Redesigning a minibinder against Yersinia pestis GspS

The target is GspS, the pilot lipoprotein of the Yersinia pestis type II secretion system: MKKKKPNEEIINQLTALTAGLRFLKEDCNLKKIPNEQEIINSAIKIANLKGEIMTSKHNNKIIKKSESLYQDIKSDLTAKNTKCLELEELLTPFIKKIN

The starting design is a 94-residue minibinder: NEALERRLARRARRRVRRALKRRRGEGLSRAEIDEIIEDAVVEVYASVPDPREREELRERRIRRLRYTFIDFPEFRGPFFDEFFEEEEEEEEEQ

Folding the sequences together gives this model.
């Protein structure tokens, strides 16, 4: 039934991107990061350019899952400064693309 | 000296990302990922001359890379690999 990688894999990665960027914006005060909907819109646009077909069902799923993952990131016992440094280093390539 | 530490950190992260990308289809265990992290950090930080400082920096970097690559596996996959590949190409020209 599946020709491409499962939509679940892409959704999980877009979810992680969204949750991580939200943490950088809200908890690390990285003000250049747009709001959550703009992040998701940009991420879906990039995924569609790579041949994925994302619908409103996928958008809602990303929103719901990103809230859960965001809370997991926030509640993790790792020091906040470590989270901020590592997530910024990880997500900088995407931040550069959505400017 | 902060600039050196940042450069070593980026090199260590890049080595881990490349190793994980090369082995993505293998179903790596957490222990195997941890070994990749440790090997990368040991090699990259070998250039730090003071043994006490070198070991302290290695321990800290390993902990941080475990956060990124073990604690939140959602940050690994083909979508992220494409963005990192672009960054890696720029740095390979050094």
């Amino acid at each position: 039934m599946k020709k491409k990688k499962p939509n679940e894999e892409i959704i999980n990665q877009l979810t992680a991107l969204t949750a991580g960027l939200r943490f950088l914006k809200e908890d690390c005060n990285l003000k250049k990061i747009p709001n959550e909907q703009e992040i998701i819109n940009s991420a879906i646009k990039i995924a569609n350019l790579k041949g994925e077909i994302m619908t409103s069902k996928h958008n809602n799923k990303i929103i719901k899952k990103s809230e859960s993952l965001y809370q997991d990131i926030k509640s993790d016992l790792t020091a906040k400064n470590t989270k901020c440094l590592e997530l910024e280093e990880l997500l900088t390539p995407f931040i550069k693309k959505i400017n | 000296n902060e600039a050196l530490e940042r450069r070593l950190a980026r090199r260590a992260r890049r080595r881990v990302r490349r190793a994980l990308k090369r082995r993505r289809g293998e179903g790596l265990s957490r222990a195997e990922i941890d070994e990749i992290i440790e090997d990368a950090v040991v090699e990259v930080y070998a250039s730090v001359p003071d043994p006490r400082e070198r070991e302290e920096l290695r321990e800290r970097r390993i902990r941080r890379l475990r956060y990124t690559f073990i604690d939140f596996p959602e940050f690994r996959g083909p979508f992220f690999d494409e963005f990192f590949e672009e960054e890696e190409e720029e740095e390979e020209e050094q």

The site is mostly helical. It has a hydrophobic surface that includes target L14, A16, I46, I73, L87, L90, P93 and F94, along with the acids D76, E86 and E89 and the lysines K50, K96 and K97. The binder's third helix lies by target T78, T82 and E86, and the following loop and fourth helix put a series of phenylalanines onto the hydrophobic surface. All structures here are computed models of the two proteins together, and every binding outcome is a prediction drawn from them, with nothing measured.

Each candidate is built on, and compared with, the best design so far, called the working design. Edits always refer to binder residues.

The first candidate, R13->M, is predicted to destabilize the complex. R13, on the binder's first helix, forms salt bridges with target E86 and E89, which a neutral methionine cannot do. Losing that charge pairing is a plausible cause, but the edited binder cannot be placed reliably enough to read its contacts. The arginine stays.

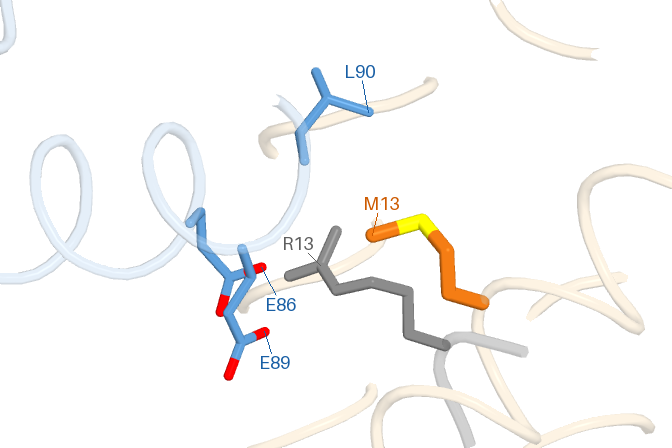
R13->M near target E86, E89 and L90, with the old side chain in gray, the new one in orange and target residues in blue. Throughout, dashed lines are the polar contacts of just the one model drawn; the text follows the consensus of the predictions, so the two can differ.

Y67->F, on the third helix, is predicted to boost binding. The tyrosine rests against target T78, K83 and E86, and phenylalanine keeps those contacts while adding L87. Without its hydroxyl, the ring probably settles more easily against this partly hydrophobic spot. Nearby, binder R64 gains a salt bridge to target E89 and a hydrogen bond to the backbone of L85. This becomes the working design.

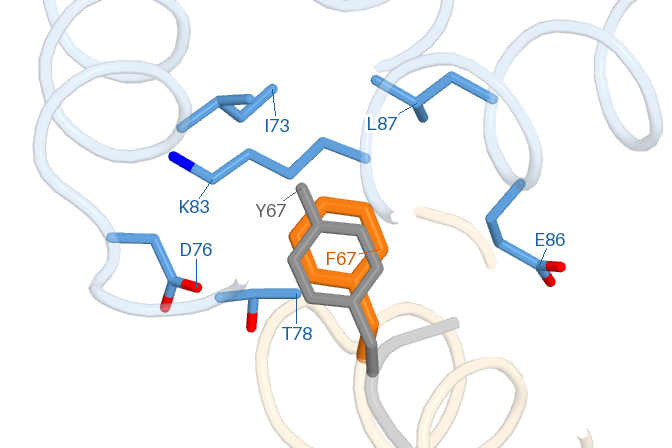
Y67->F among target I73, D76, T78, K83, E86 and L87.

With R64->P/F83->M/E87->V, predicted binding improves. On the fourth helix, M83 keeps the phenylalanine's contacts with target P93, F94 and K97 but lets go of I46, and V87 lies on P93 as the glutamate did. On the third helix, P64 touches target T82 and E86 but gives up the arginine's salt bridges and hydrogen bond. These contacts do not explain the gain, and no single edit can claim it. All three are carried forward.

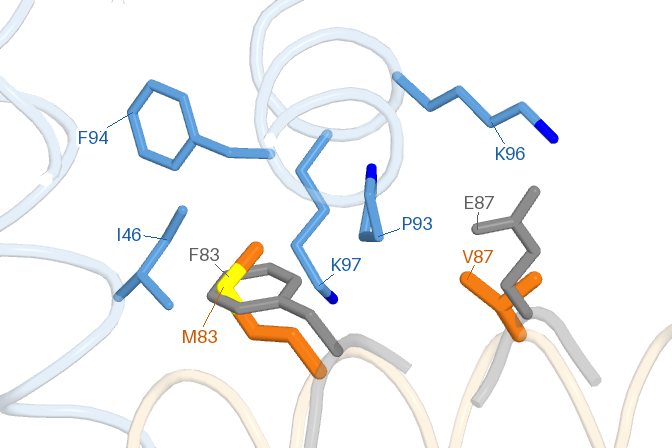
F83->M and E87->V with target I46, P93, F94, K96 and K97.

R63->E/D71->H, both on the third helix, is expected to help. Position 63 hydrogen-bonds to target T78 with either side chain. The clearer change is at 71, where the binder's aspartate sits close to another negative charge, target D76. Histidine instead leans on D76 and hydrogen-bonds to it. Trading repulsion for a hydrogen bond is a likely explanation, though the edits are only tested together. Both join the working design.

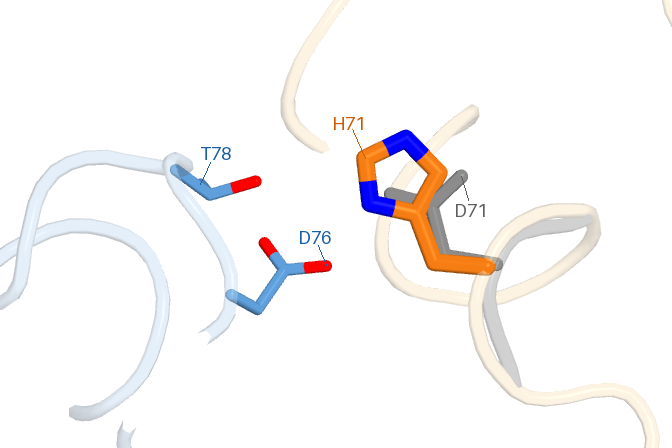
D71->H beside target D76 and T78.

The combination H71->K/G77->S/P78->Q is predicted to diminish binding. K71 looks well matched, with a salt bridge to target D76 and a hydrogen bond to T78. However, Q78 loses the proline's contact with target E9, S77 only grazes Q13, and binder F75 and F79 lose touch with target L91 and I10, respectively. Glycine and proline strongly shape a backbone, so replacing both at the entrance to the fourth helix may cost more than the new bonds return. The candidate is dropped.

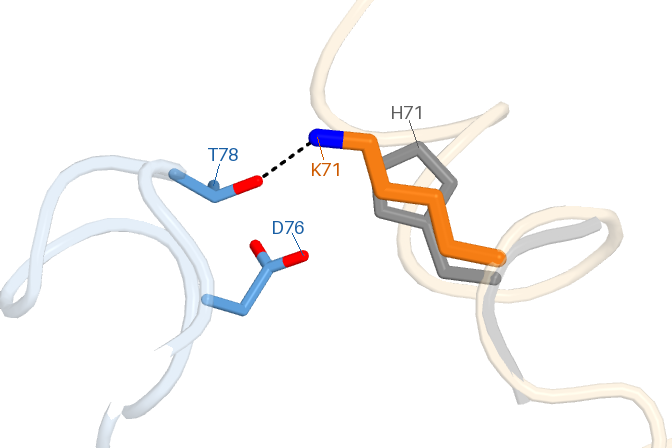
H71->K beside target D76 and T78.

F72->H/F80->L/F84->M/V87->E is predicted to stabilize the complex. In the loop, H72 gives up target L69, stays against D72 and I73, and hydrogen-bonds to D76, which suits a spot lined partly with acids. L80 trades the ring's packing against target Q13, A16 and L17 for a backbone hydrogen bond to Q13. M84 still covers target L90 and P93, and the restored E87 forms a salt bridge with K96. The new polar pairings may be responsible, but the credit belongs to the set, which becomes the working design.

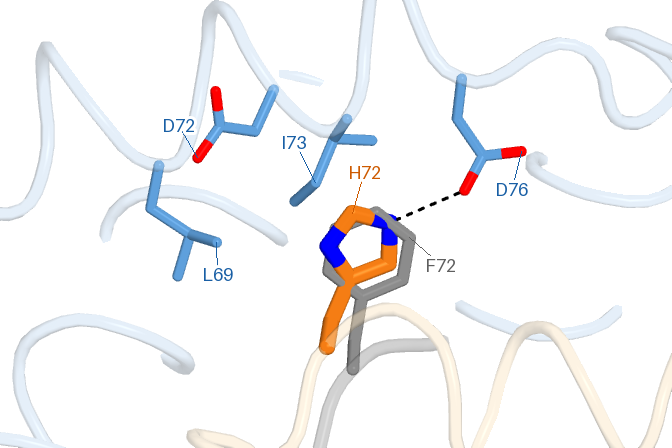
F72->H with target L69, D72, I73 and D76.

For R6->K/F67->Y/F79->P, predicted binding is sharply reduced. Position 6 has no lasting contact either way, and Y67 keeps the same neighbors, although it undoes a favorable edit. The striking loss is at 79. The phenylalanine nestles among target I10, Q13, L14, I46, A47 and K50, with a backbone hydrogen bond to Q13, whereas proline touches only Q13. Proline is too small to fill that pocket and has no backbone NH to donate, making it the leading suspect. None of these edits is kept.

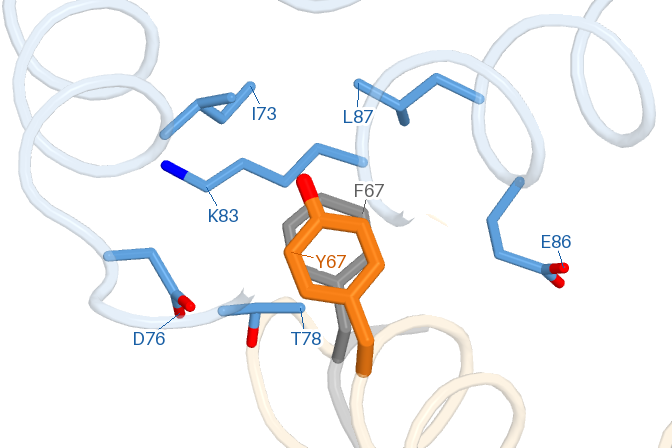
F67->Y among target I73, D76, T78, K83, E86 and L87.

E56->R/P64->R leaves predicted binding essentially unchanged. Position 56, on the third helix, stays clear of the target. R64 recovers its salt bridges to target E86 and E89 and its hydrogen bond to the L85 backbone. Meanwhile, binder R61 gains a salt bridge to E89, binder R10 loses one, and binder E63 loses its hydrogen bond to target T78. The working design stays as it is.

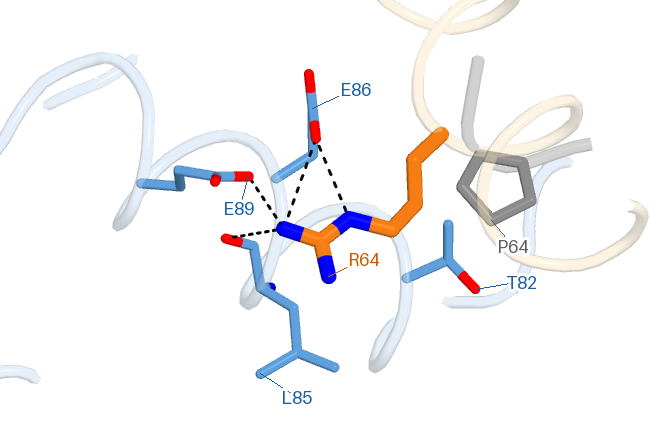
P64->R with target T82, L85, E86 and E89.

P64->R on its own also makes no clear difference to predicted binding. The arginine forms the same bonds, and binder R10 and E63 again lose theirs. Several binder arginines already surround this acidic patch, so another may mostly redistribute the pairings. The proline remains.

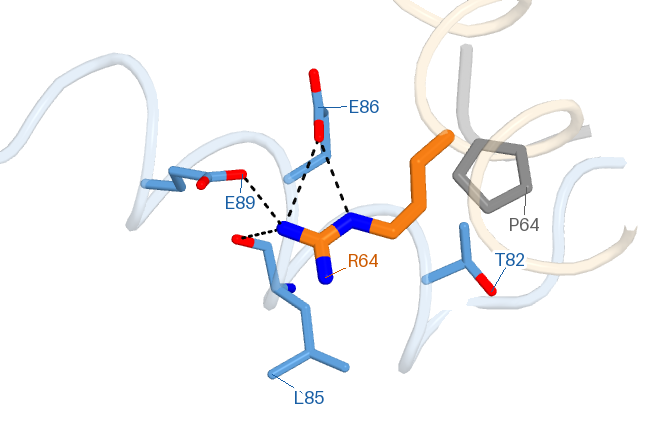
The single edit P64->R with target T82, L85, E86 and E89.

R13->K/F67->Y/F75->M is expected to hurt. K13 still supplies a positive charge and pairs with target E86 and E89. In the loop, M75 keeps target A16, L87 and L90 but no longer reaches I73, and binder H72 loses its hydrogen bond to target D76. A flexible methionine may support this loop less well than a broad ring, though the returning hydroxyl at 67 could also account for the decline. The edits are discarded.

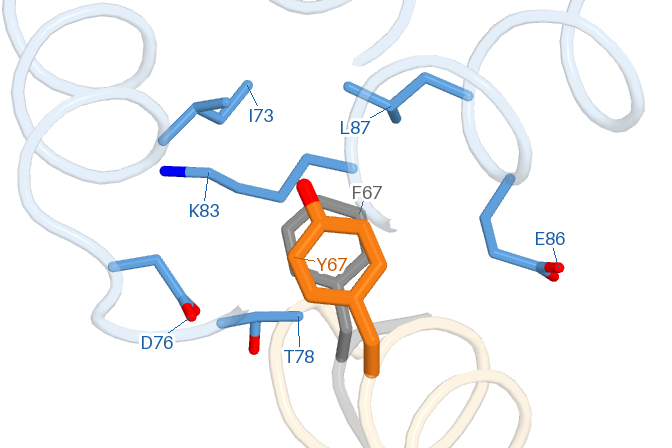
F67->Y with target I73, D76, T78, K83, E86 and L87.

Predicted binding holds about level with A19->I/P64->R/R76->N. Position 19, on the first helix, is away from the interface. In the loop, R76 only brushes target E9 and Q13, and asparagine makes no lasting contact. R64 repeats its exchange of partners around target E89, again with no evident net benefit. Nothing is carried forward.

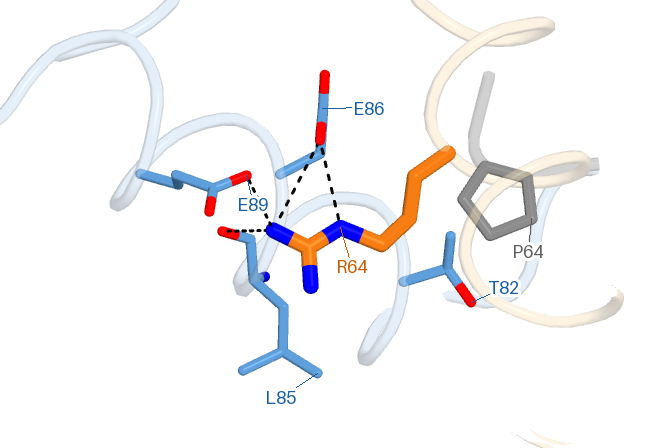
P64->R beside target T82, L85, E86 and E89.

R6->E/E63->H/E87->D is predicted to destabilize the complex severely. H63 loses the hydrogen bond to target T78, and the shorter D87 loses both P93 and the salt bridge to K96. That lysine now pairs with E6 on the binder's first helix, while binder R13 and R61 both lose their salt bridges to target E86. Such scattered changes suggest that the binder has shifted on the site, though which edit drives this is unclear. The candidate is set aside.

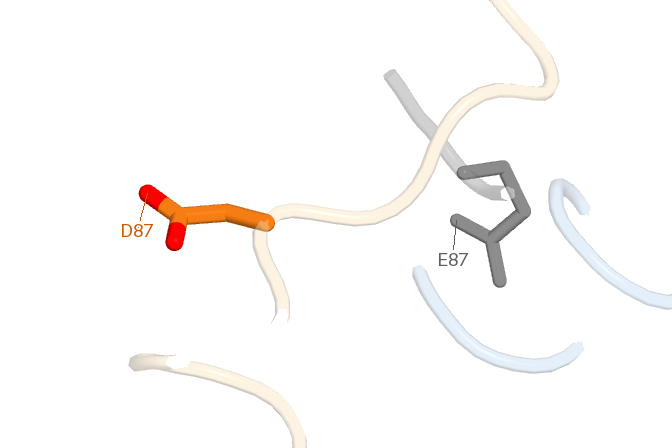
E87->D, with the old binder laid onto the new pose and no target residue close enough to be drawn.

The loop edits F75->I/R76->Q reduce predicted binding. F75 spans target A16, I73, L87 and L90, but isoleucine reaches only A16. Q76 picks up L90, while binder L80 loses its backbone hydrogen bond to target Q13. As with methionine, a smaller side chain seems to underfill the hydrophobic space at 75, although neither replacement is tested alone. The working design keeps F75 and R76.

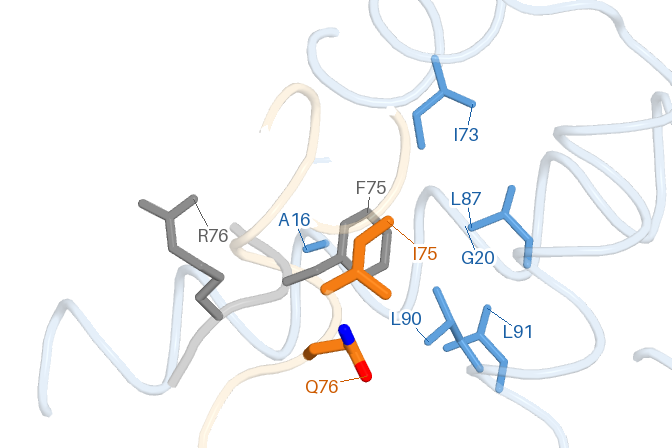
F75->I and R76->Q with target A16, G20, I73, L87, L90 and L91.

A19->I alone is expected to neither help nor hurt appreciably. Neither side chain has a steady contact with the target, so the added bulk has nothing there to grip. Binder E86 gains a salt bridge to target K97, without a clear effect on the outcome. The alanine stays.

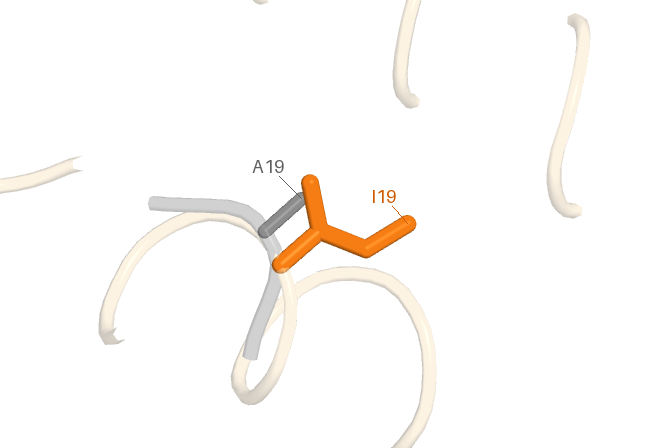
A19->I, with no target residue close enough to be drawn.

R76->N/G77->Q/E87->D is predicted to diminish binding. N76 sits clear of the target, and this time D87 keeps both target P93 and the salt bridge to K96. Q77 now presses on target Q13, but binder L80 loses its backbone hydrogen bond to that residue, F79 loses target A47, and T68 loses its hydrogen bond to target E86. A side chain in place of the loop glycine may disturb how the fourth helix sits, though the aspartate cannot be cleared of blame. These edits are not kept.

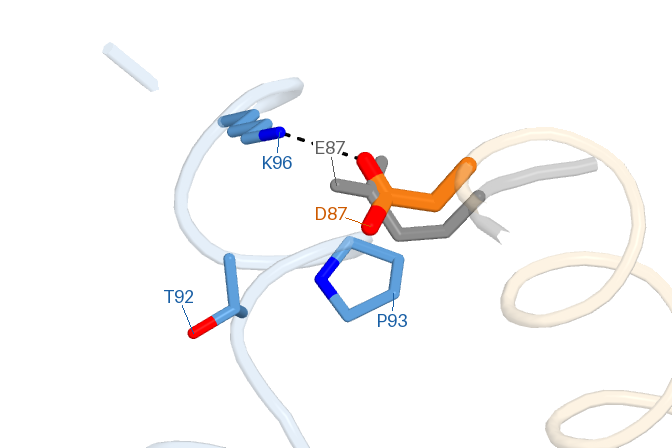
E87->D near target T92, P93 and K96.

P64->R/F69->Y/R76->N is predicted to boost binding. R64 makes its familiar bonds to target L85, E86 and E89, and N76 only skims E9 and Q13. On the third helix, F69 has no steady contact, whereas Y69 just reaches target L90, and neighboring binder T68 now rests on that leucine too. The other two edits gave no gain alongside A19->I, which points toward the tyrosine, alone or in combination. Its light contact is not much of an explanation, however. All three edits are adopted.

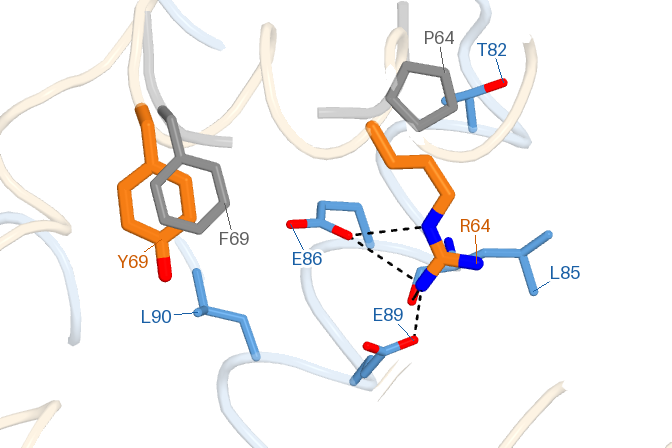
P64->R and F69->Y with target T82, L85, E86, E89 and L90.

That candidate is the best overall, with a confidently modeled interface and predicted binding far better than the starting design's. It carries R63->E/Y67->F/F69->Y/D71->H/F72->H/R76->N/F80->L/F83->M/F84->M, while R64 and E87 have returned to their starting identities.

The final sequence is: NEALERRLARRARRRVRRALKRRRGEGLSRAEIDEIIEDAVVEVYASVPDPREREELRERRIERLRFTYIHHPEFNGPFLDEMMEEEEEEEEEQ

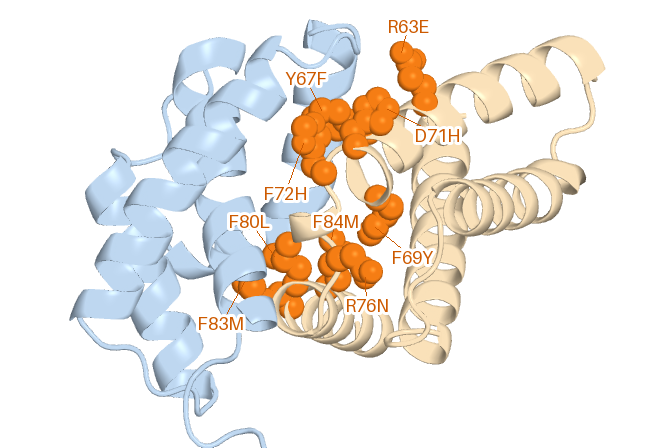
The whole final complex, with the target in pale blue, the binder in pale orange and side chains that differ from the start as orange spheres.

For this target, the predictions favor a few well-seated aromatic rings surrounded by matched polar groups. Binder F75 spans target A16, I73, L87 and L90, and F79 fills the pocket by L14 and I46. Every candidate that replaces either fares worse, though always with other edits present. At binder 67, phenylalanine is preferred to tyrosine. Not every ring is needed, since leucine at 80 and methionines at 83 and 84 appear in improved designs, as does a tyrosine at the interface's edge at 69.

Around that core, the models favor a positive side chain at binder 13 facing target E86 and E89, hydrogen-bonding histidines at 71 and 72 by target D76, and glutamates at 86 and 87 facing the target's lysines. Position 64 accepts arginine or proline about equally. They argue for avoiding an acid next to target D76 and, more tentatively, against shortening binder E87 to aspartate or disturbing G77 and P78, which lead into the backbone hydrogen bonds with target Q13.